The target is a type II toxin-antitoxin system mRNA interferase toxin of the RelE/StbE family from Thermodesulfobacteriota.

Target sequence: MAWKVEFSNVAERQIHKLDRHVQQRIIDWLSDRIEGCKDPRHFGEPLKGGKAGFWRYRIGNYRILCELQDDRLVVLALNVGHRREIYSRKR

Starting nanobody, numbered sequentially from its first residue: QVQLVESGGGLVQAGGSLRLSCAASGFTFSTHAMAWYRQAPGKEREWVAAIGGDIKHKKYADSVKGRFTISRDNAKNTVYLQMNSLKPEDTAVYYCYVDDEGDYWGQGTQVTVSA

Predicted starting complex, target first:
């Protein structure tokens, strides 16, 4: 059985705000590693300090917060953001 | 930098309700999942509930399903925990949590449920 990637409306909007080459890099990474995979937990990490069922992937300077839906074999991207946005937004 | 400040704890009779709040700052709130944990005396800190930045995706520990509701207001950078039908077993210090290149915790707010 193969896993698929889906995006929430929020994640789609966040991706569309990024430069085009960044959007493509994120999509390509997910397509190459997660789309069609047998185990999406082979990549990324669970959120630390908890068993919340949320998973994160790191793609360069970007992080993707996901929900792993085992019953549907779907990695649902919930949020996309720059890993250092706090650093940038202080200005 | 990252700051999490809980409020709304207190003493309540079994069967009662409390609403906890956590004000967050120092990071982009809407792109992060937020969670509540609790720690009773002599026990390990345990996860209670979590909510995605999209607001709709919520998860709960089995011990609180149907009684607790996590929510968030991204405009106010605040996450909430509505606790209904409280039991003495819910007595604990409740902590707000975020993962932003590391683990960040609030100072905690005490919830005490008397029989």
């Amino acid at each position: 059985m193969a896993w698929k990637v889906e995006f929430s409306n929020v994640a789609e909007r966040q991706i569309h705000k990024l430069d085009r080459h960044v959007q493509q890099r994120i999509i390509d990474w997910l397509s190459d590693r997660i789309e069609g995979c047998k185990d999406p937990r082979h990549f990324g990490e669970p959120l630390k300090g908890g068993k919340a069922g949320f998973w994160r992937y790191r793609i360069g300077n970007y992080r993707i917060l996901c929900e792993l839906q085992d019953d549907r074999l779907v990695v649902l991207a919930l949020n996309v953001g720059h890993r250092r946005e706090i650093y940038s937004r202080k200005r | 930098q990252v700051q999490l400040v809980e409020s709304g704890g207190g003493l309540v009779q079994a069967g009662g309700s409390l609403r906890l709040s956590c004000a967050a700052s120092g990071f982009t709130f809407s792109t992060h999942a937020m969670a509540w944990y609790r720690q009773a005396p002599g026990k390990e800190r345990e996860w209670v509930a979590a909510i995605g930045g999209d607001i709709k995706h919520k998860k709960y520990a089995d011990s609180v399903k149907g009684r607790f509701t996590i929510s968030r207001d991204n405009a106010k950078n605040t996450v909430y925990l509505q606790m209904n039908s409280l039991k003495p077993e819910d007595t604990a210090v409740y902590y707000c949590y975020v993962d932003d290149e590391g683990d960040y915790w609030g100072q905690g707010t005490q919830v005490t449920v008397s029989a």

Every structure and every outcome described here was computed by a structure prediction model, and none has been checked by experiment.

The first mutant carried two changes, G26L in CDR1 and G52R in CDR2. Following them, the binder was predicted to bind the target more weakly, so the starting design remained the baseline. There, G26 had only slight contact with the target's I86, and G52 lay lightly against F54, L65 and N79. In the mutant, neither new side chain was placed with confidence. A long, charged arginine is probably a poor match for a spot bordered by the apolar F54 and L65, though the two changes were not separated.

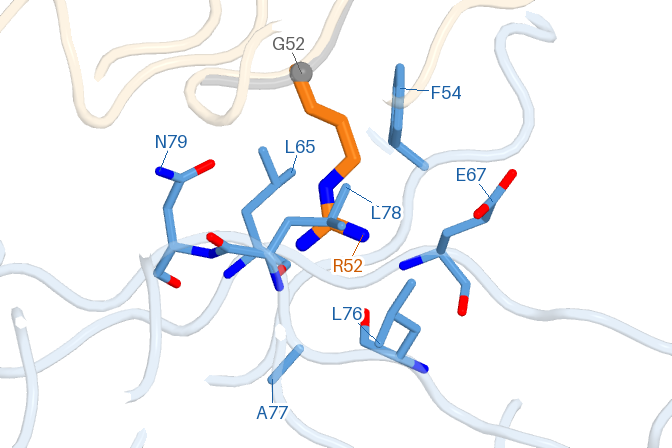
G52R, modelled on the earlier design's pose, with the old side chain in gray, the new one in orange and target residues including F54, L65 and N79 in blue. In every panel, a dashed line is a polar contact in that particular model; a bond that most other predictions lack is treated as absent in the text.

The next mutant changed two CDR3 residues of the starting design, D99T and E101W. Against the baseline, it tied on predicted affinity and was not carried forward. D99 had formed a salt bridge with the target's R56 and a backbone hydrogen bond to R63; T99 kept a hydrogen bond to R56 and lay against L47 and L65. E101 gave up its salt bridge with R83, while W101 covered R83 and H82. The whole pose shifted, and D54 lost its contact with V10. New apolar and aromatic contact may have offset the lost charge pairs.

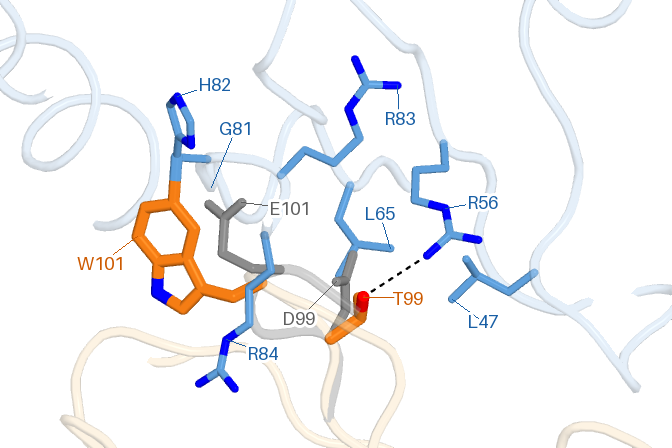
D99T and E101W, with target residues including L47, R56, L65, H82 and R83.

T31Y in CDR1 and D100F in CDR3 came next, again on the starting design. Together they seemed not to matter for predicted binding, and the baseline stood. T31 had only grazed Q14, N79 and V80, whereas Y31 reached V10 and Q14, hydrogen-bonded to K17, and made backbone hydrogen bonds to Q14 and N79. D100, lightly placed near R63, became a phenylalanine with no lasting contact. The pose moved, costing A33 its contact with L65 and D54 its contact with V10, which may be why the tyrosine's gains brought no net benefit.

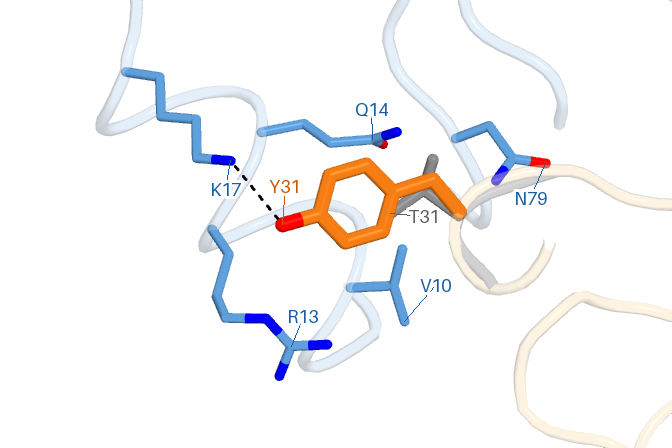
T31Y beside the target's V10, R13, Q14, K17 and N79.

Another mutant of the starting design combined three neighboring CDR3 changes: D100L, E101W and G102E. The set improved predicted affinity for the target and became the new baseline. L100 settled against I86, where D100 had offered little. E101 lost its salt bridge with R83, but W101 spread over R58, R63, R83 and I86. E102, like G102 before it, had no lasting contact. A plausible reason is that tryptophan's broad aromatic face suits a surface rich in arginine, but the model does not divide the credit among the three.

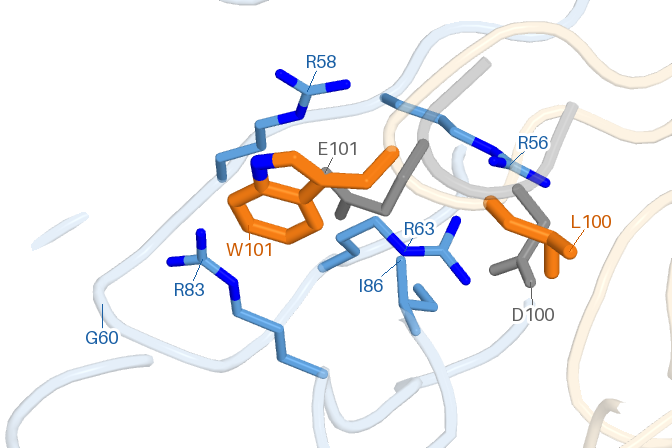
D100L and E101W against target residues including R58, R63, R83 and I86.

On this new baseline, three CDR2 changes were made together: G52T, D54S and H57Y. With them applied, binding was expected to go down, and the baseline was kept. T52 gained contact with the target's F54 and L78, and Y57 added S8 to the L76 and L78 already met by H57. S54 kept only a faint touch on V10, which D54 had covered more fully. More contact did not mean a better prediction here; crowding by the larger side chains is possible, but the contacts do not show it.

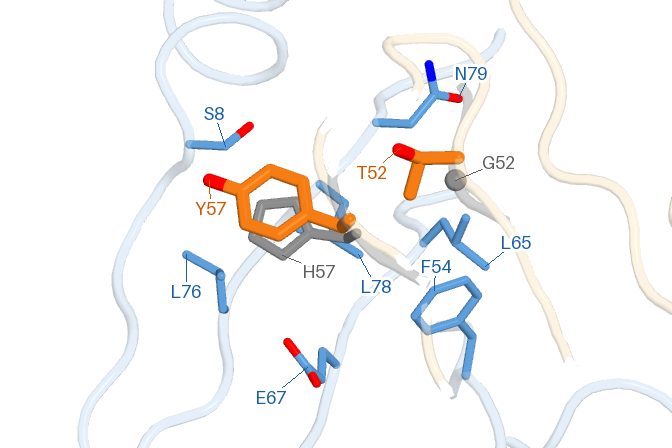
G52T and H57Y near target residues including S8, F54, L76 and L78.

The following mutant paired T28I in CDR1 with Y97P in CDR3. It was predicted to bind more weakly than the baseline, which stayed in place. T28 had only a light contact with the target's E85, while Y97 lay across L47 and K48. Neither replacement was positioned with confidence. Proline lacks tyrosine's aromatic ring and could hardly replace that contact, though T28I may also have contributed.

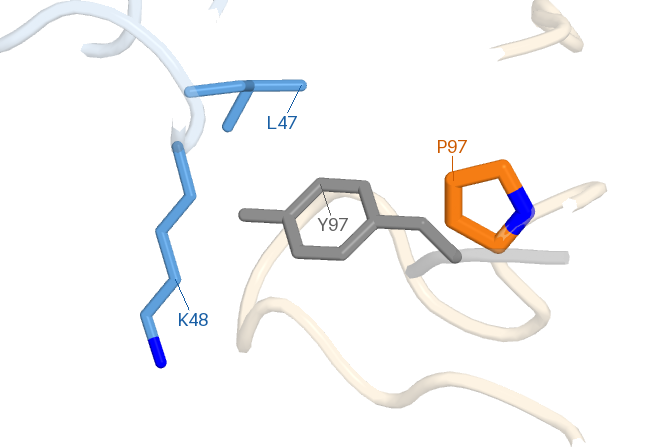
Y97P beside the target's L47 and K48.

Two adjacent CDR1 changes followed, H32Q and A33L. Against the baseline, this mutant won on predicted affinity by a wide margin and replaced it. H32 had no lasting contact, whereas Q32 hydrogen-bonded to the target's R63. L33 kept A33's contacts with F54 and L65 and added a backbone hydrogen bond to N79. L100 also gained a backbone hydrogen bond to R63, while D103 lost a salt bridge with K48. Leucine's larger apolar side chain probably fills the space beside F54 and L65 better than alanine's, but the share owed to each change is unknown.

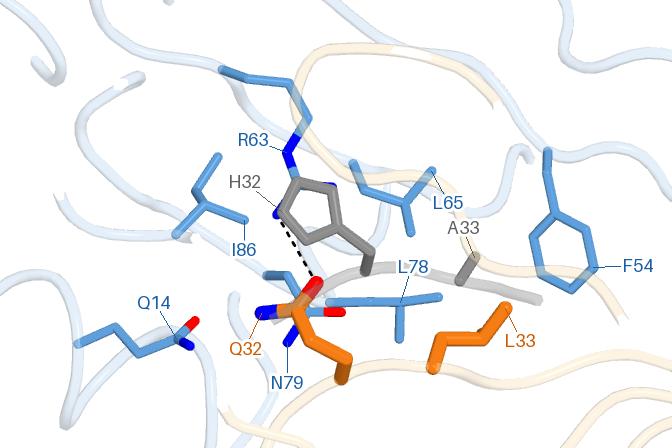
H32Q and A33L among target residues including F54, R63, L65 and N79.

The next mutant made two conservative swaps, L33M in CDR1 and L100V in CDR3. They seemed to hurt predicted binding badly, and the baseline was unchanged. On the target, M33 kept L33's contacts with F54 and L65 and its backbone hydrogen bond to N79; V100 likewise kept its neighbors I86 and Y87 and its backbone hydrogen bond to R63. T28 even gained a backbone hydrogen bond with I86. The listed contacts therefore do not explain the large drop.

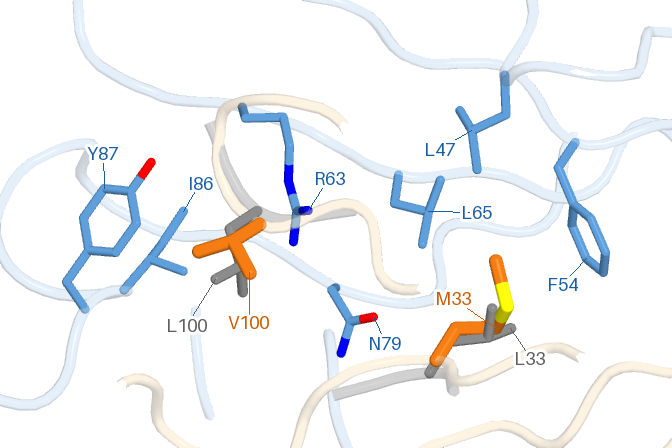
L33M and L100V among target residues including F54, R63, L65, I86 and Y87.

Position 33 changed again in a mutant with G26R and L33Q, both in CDR1. The pair weakened predicted affinity for the target and was set aside. G26 had shared a backbone hydrogen bond with S88; R26 merely brushed Y87. Q33 retained the contacts with F54 and L65 and the backbone hydrogen bond to N79. A polar glutamine is probably less at ease than leucine against those apolar residues, though the loss at position 26 may matter as well.

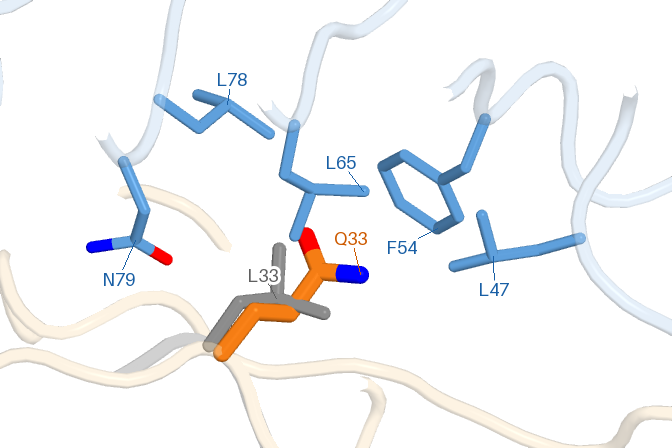
L33Q beside the target's L47, F54, L65, L78 and N79.

Three CDR1 changes then came together: F27H, T31D and L33I. With all three, binding was expected to fall sharply, and the baseline held. F27 lost its backbone hydrogen bond to the target's S88, with H27 only skimming E85. D31 preserved T31's contact with V10 and backbone hydrogen bond to N79. I33 still met L65 and gained L78, but lost F54 and the backbone hydrogen bond to N79. Isoleucine's different shape may fit less well here, but no single change can be blamed.

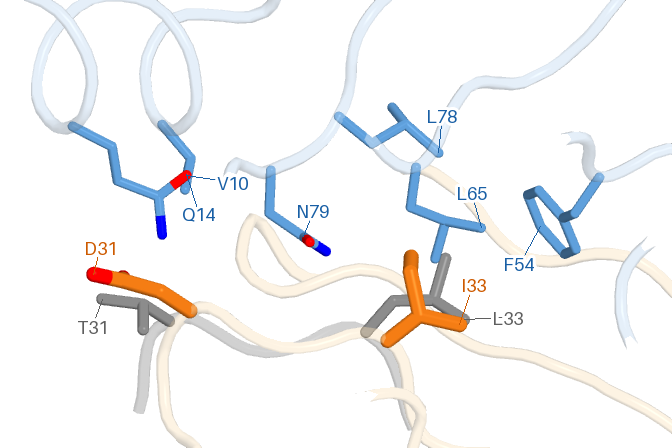
T31D and L33I among target residues including V10, F54, L65, L78 and N79.

The next mutant joined G53P in CDR2 to D99T in CDR3. Following these changes, the binder was predicted to bind the target more strongly, and it became the baseline. P53 rested on V10, which G53 had only grazed. D99 gave up salt bridges with R56 and R63, while T99 kept the contacts with L47 and L65 and a hydrogen bond to R56. Q32 added a hydrogen bond to N79 as L33 lost its own. Proline's apolar ring suits V10, and threonine may sit more comfortably than aspartate beside two leucines.

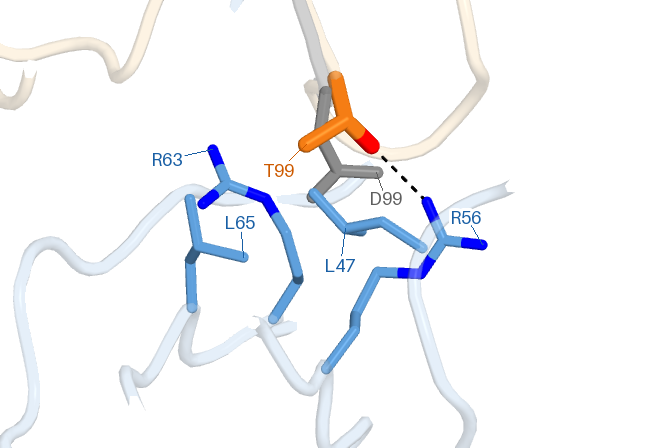
D99T beside the target's L47, R56, R63 and L65.

P53F and H57L in CDR2 were then combined with D103N in CDR3. Against the baseline, this mutant lost on predicted affinity by a wide margin and was not kept. F53 still covered V10. H57 exchanged its hydrogen bond to E67 for leucine's contact with L78, and N103 only touched R56, where D103 had held a salt bridge. Losing a negative charge opposite an arginine is a likely cost, but the other changes may share it.

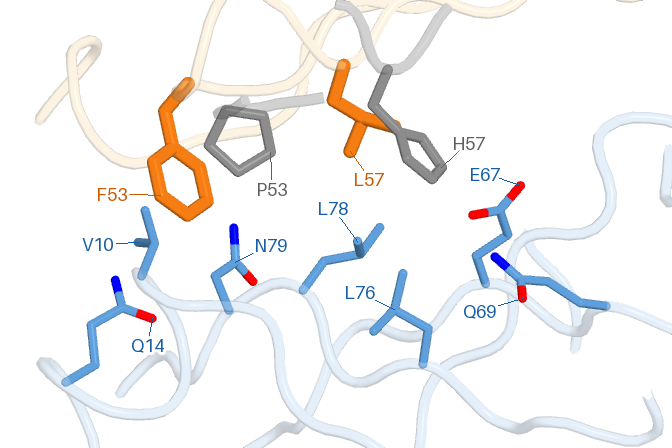
P53F and H57L among target residues including V10, E67, L76 and L78.

Next came T28V in CDR1 with D103S in CDR3. The two seemed to hurt predicted binding, leaving the baseline as it was. V28 gained a backbone hydrogen bond with the target's I86, and nearby binder residues V2 and L100 moved onto Y87. At position 103, serine kept only a light touch on R56 in place of aspartate's salt bridge. Uncharged serine cannot restore that pairing, which may outweigh the gains elsewhere.

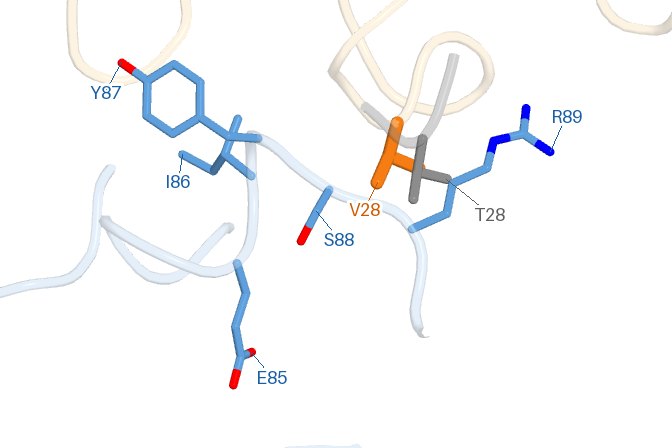
T28V near the target's E85, I86, Y87, S88 and R89.

Another mutant combined F27R in CDR1 with K59T in CDR2. Together they greatly weakened predicted affinity for the target, and the baseline remained. F27's slight contact with Y87 disappeared in R27. T59 still met F54 and hydrogen-bonded to the backbone of A52, but lost K59's salt bridge with E67. The pose also shifted, and Q32 lost its hydrogen bonds to R63 and N79. Neutral threonine cannot replace lysine's charge opposite glutamate, a probable part of the loss.

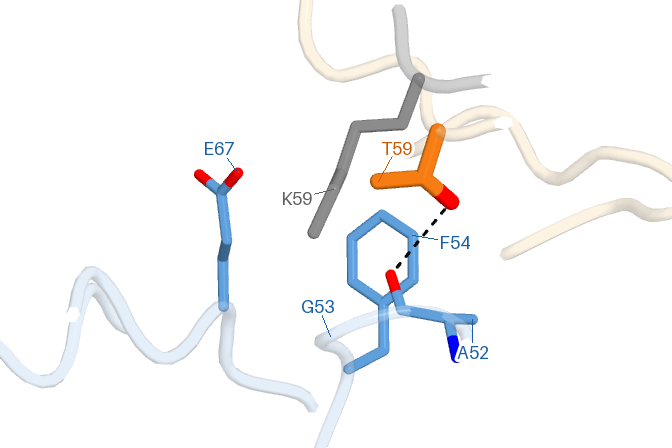
K59T beside the target's A52, G53, F54 and E67.

T31I in CDR1 and H57N in CDR2 formed the next pair. With both in place, binding was expected to drop steeply, so neither was carried forward. I31 kept T31's contact with the target's V10 and its backbone hydrogen bond to N79. N57 sat only lightly near E67 and L78, without H57's hydrogen bond to E67. That lost bond may contribute, but it seems too little to explain so large a fall.

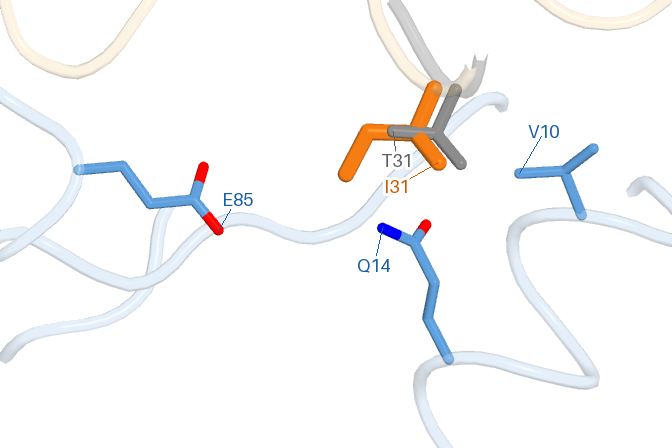
T31I beside the target's V10, Q14 and E85.

F27Y and L33I, both in CDR1, were tried together next. Following them, the binder was predicted to bind far more weakly, and the baseline stayed. Y27 made only light contacts around I86, Y87 and S88. I33 kept F54 and L65 and added L78, yet T31 and P53 both lost V10, and Q32 lost its hydrogen bond to N79. Isoleucine's shape may disturb the surrounding fit, though F27Y could be involved too.

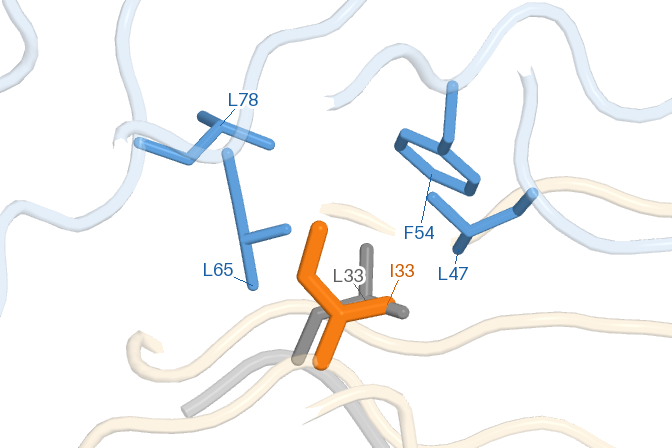
L33I beside the target's L47, F54, L65 and L78.

The last mutant brought together G26F and T28L in CDR1 with W101A in CDR3. Against the baseline, it lost heavily on predicted affinity. F26 spread over R89, K90 and R91, and L28 reached I86. W101, however, had covered R58, N61, Y62, R63 and R83, while A101 met only Y87. Alanine's small side chain cannot span that surface, a likely but not isolated cause of the loss.

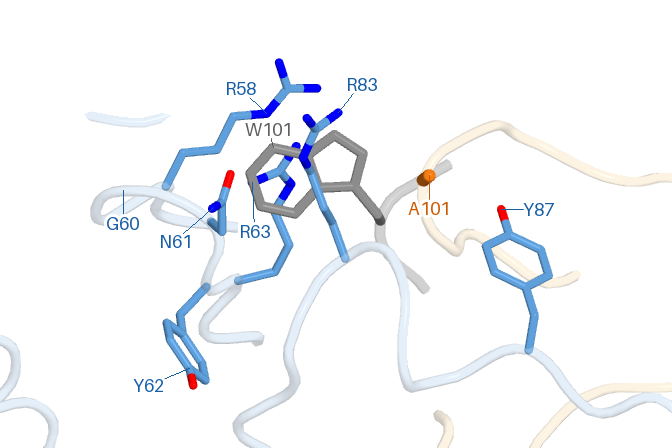
W101A among target residues including R58, N61, Y62, R63 and R83.

The best design overall was therefore the mutant that introduced G53P and D99T, which also carried H32Q, A33L, D100L, E101W and G102E. It was predicted to bind far more strongly than the starting nanobody.

Final sequence: QVQLVESGGGLVQAGGSLRLSCAASGFTFSTQLMAWYRQAPGKEREWVAAIGPDIKHKKYADSVKGRFTISRDNAKNTVYLQMNSLKPEDTAVYYCYVTLWEDYWGQGTQVTVSA

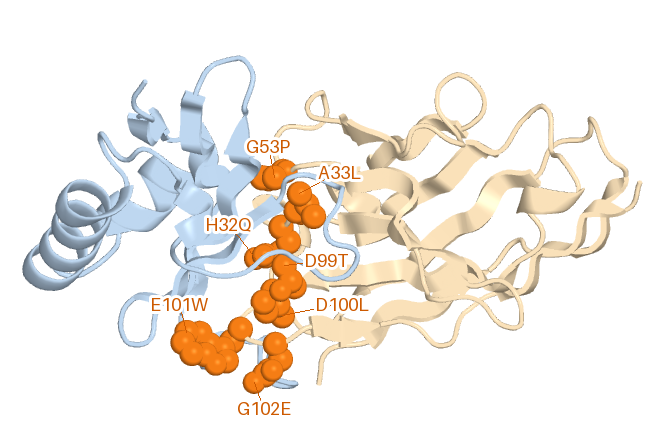
The whole final complex, with the target in pale blue, the binder in pale orange and the side chains that differ from the start as orange spheres.

The predictions favor a binder that meets this target's apolar and charged patches with different chemistry. Beside F54 and L65, they favor leucine at position 33: methionine, glutamine and isoleucine all appeared in weaker mutants, always with other changes. Around R58, R63 and R83, they favor a broad aromatic residue, tryptophan at 101, although its benefit showed only in some combinations. Charge should be matched where the target offers it: lysine at 59 for E67, and aspartate at 103 for R56. Threonine at 99 appears to serve well beside L47 and L65 while still bonding to R56.

Smaller contacts deserve care. Glutamine at 32 can reach R63 and N79, proline at 53 suits V10, tyrosine at 97 covers L47 and K48, and histidine at 57 can bond to E67. Leucine at 100 is favored more tentatively, since its replacement by valine was never tested alone. Bulk at 52 is best avoided, as are changes at 26, 27 and 28: every mutant altered there was predicted to be weaker, even when contacts were gained, though none of these positions was tested alone. The broader lesson is that added contacts are not enough; the predictions favor those that preserve the apolar fit and the charge pairs already in place.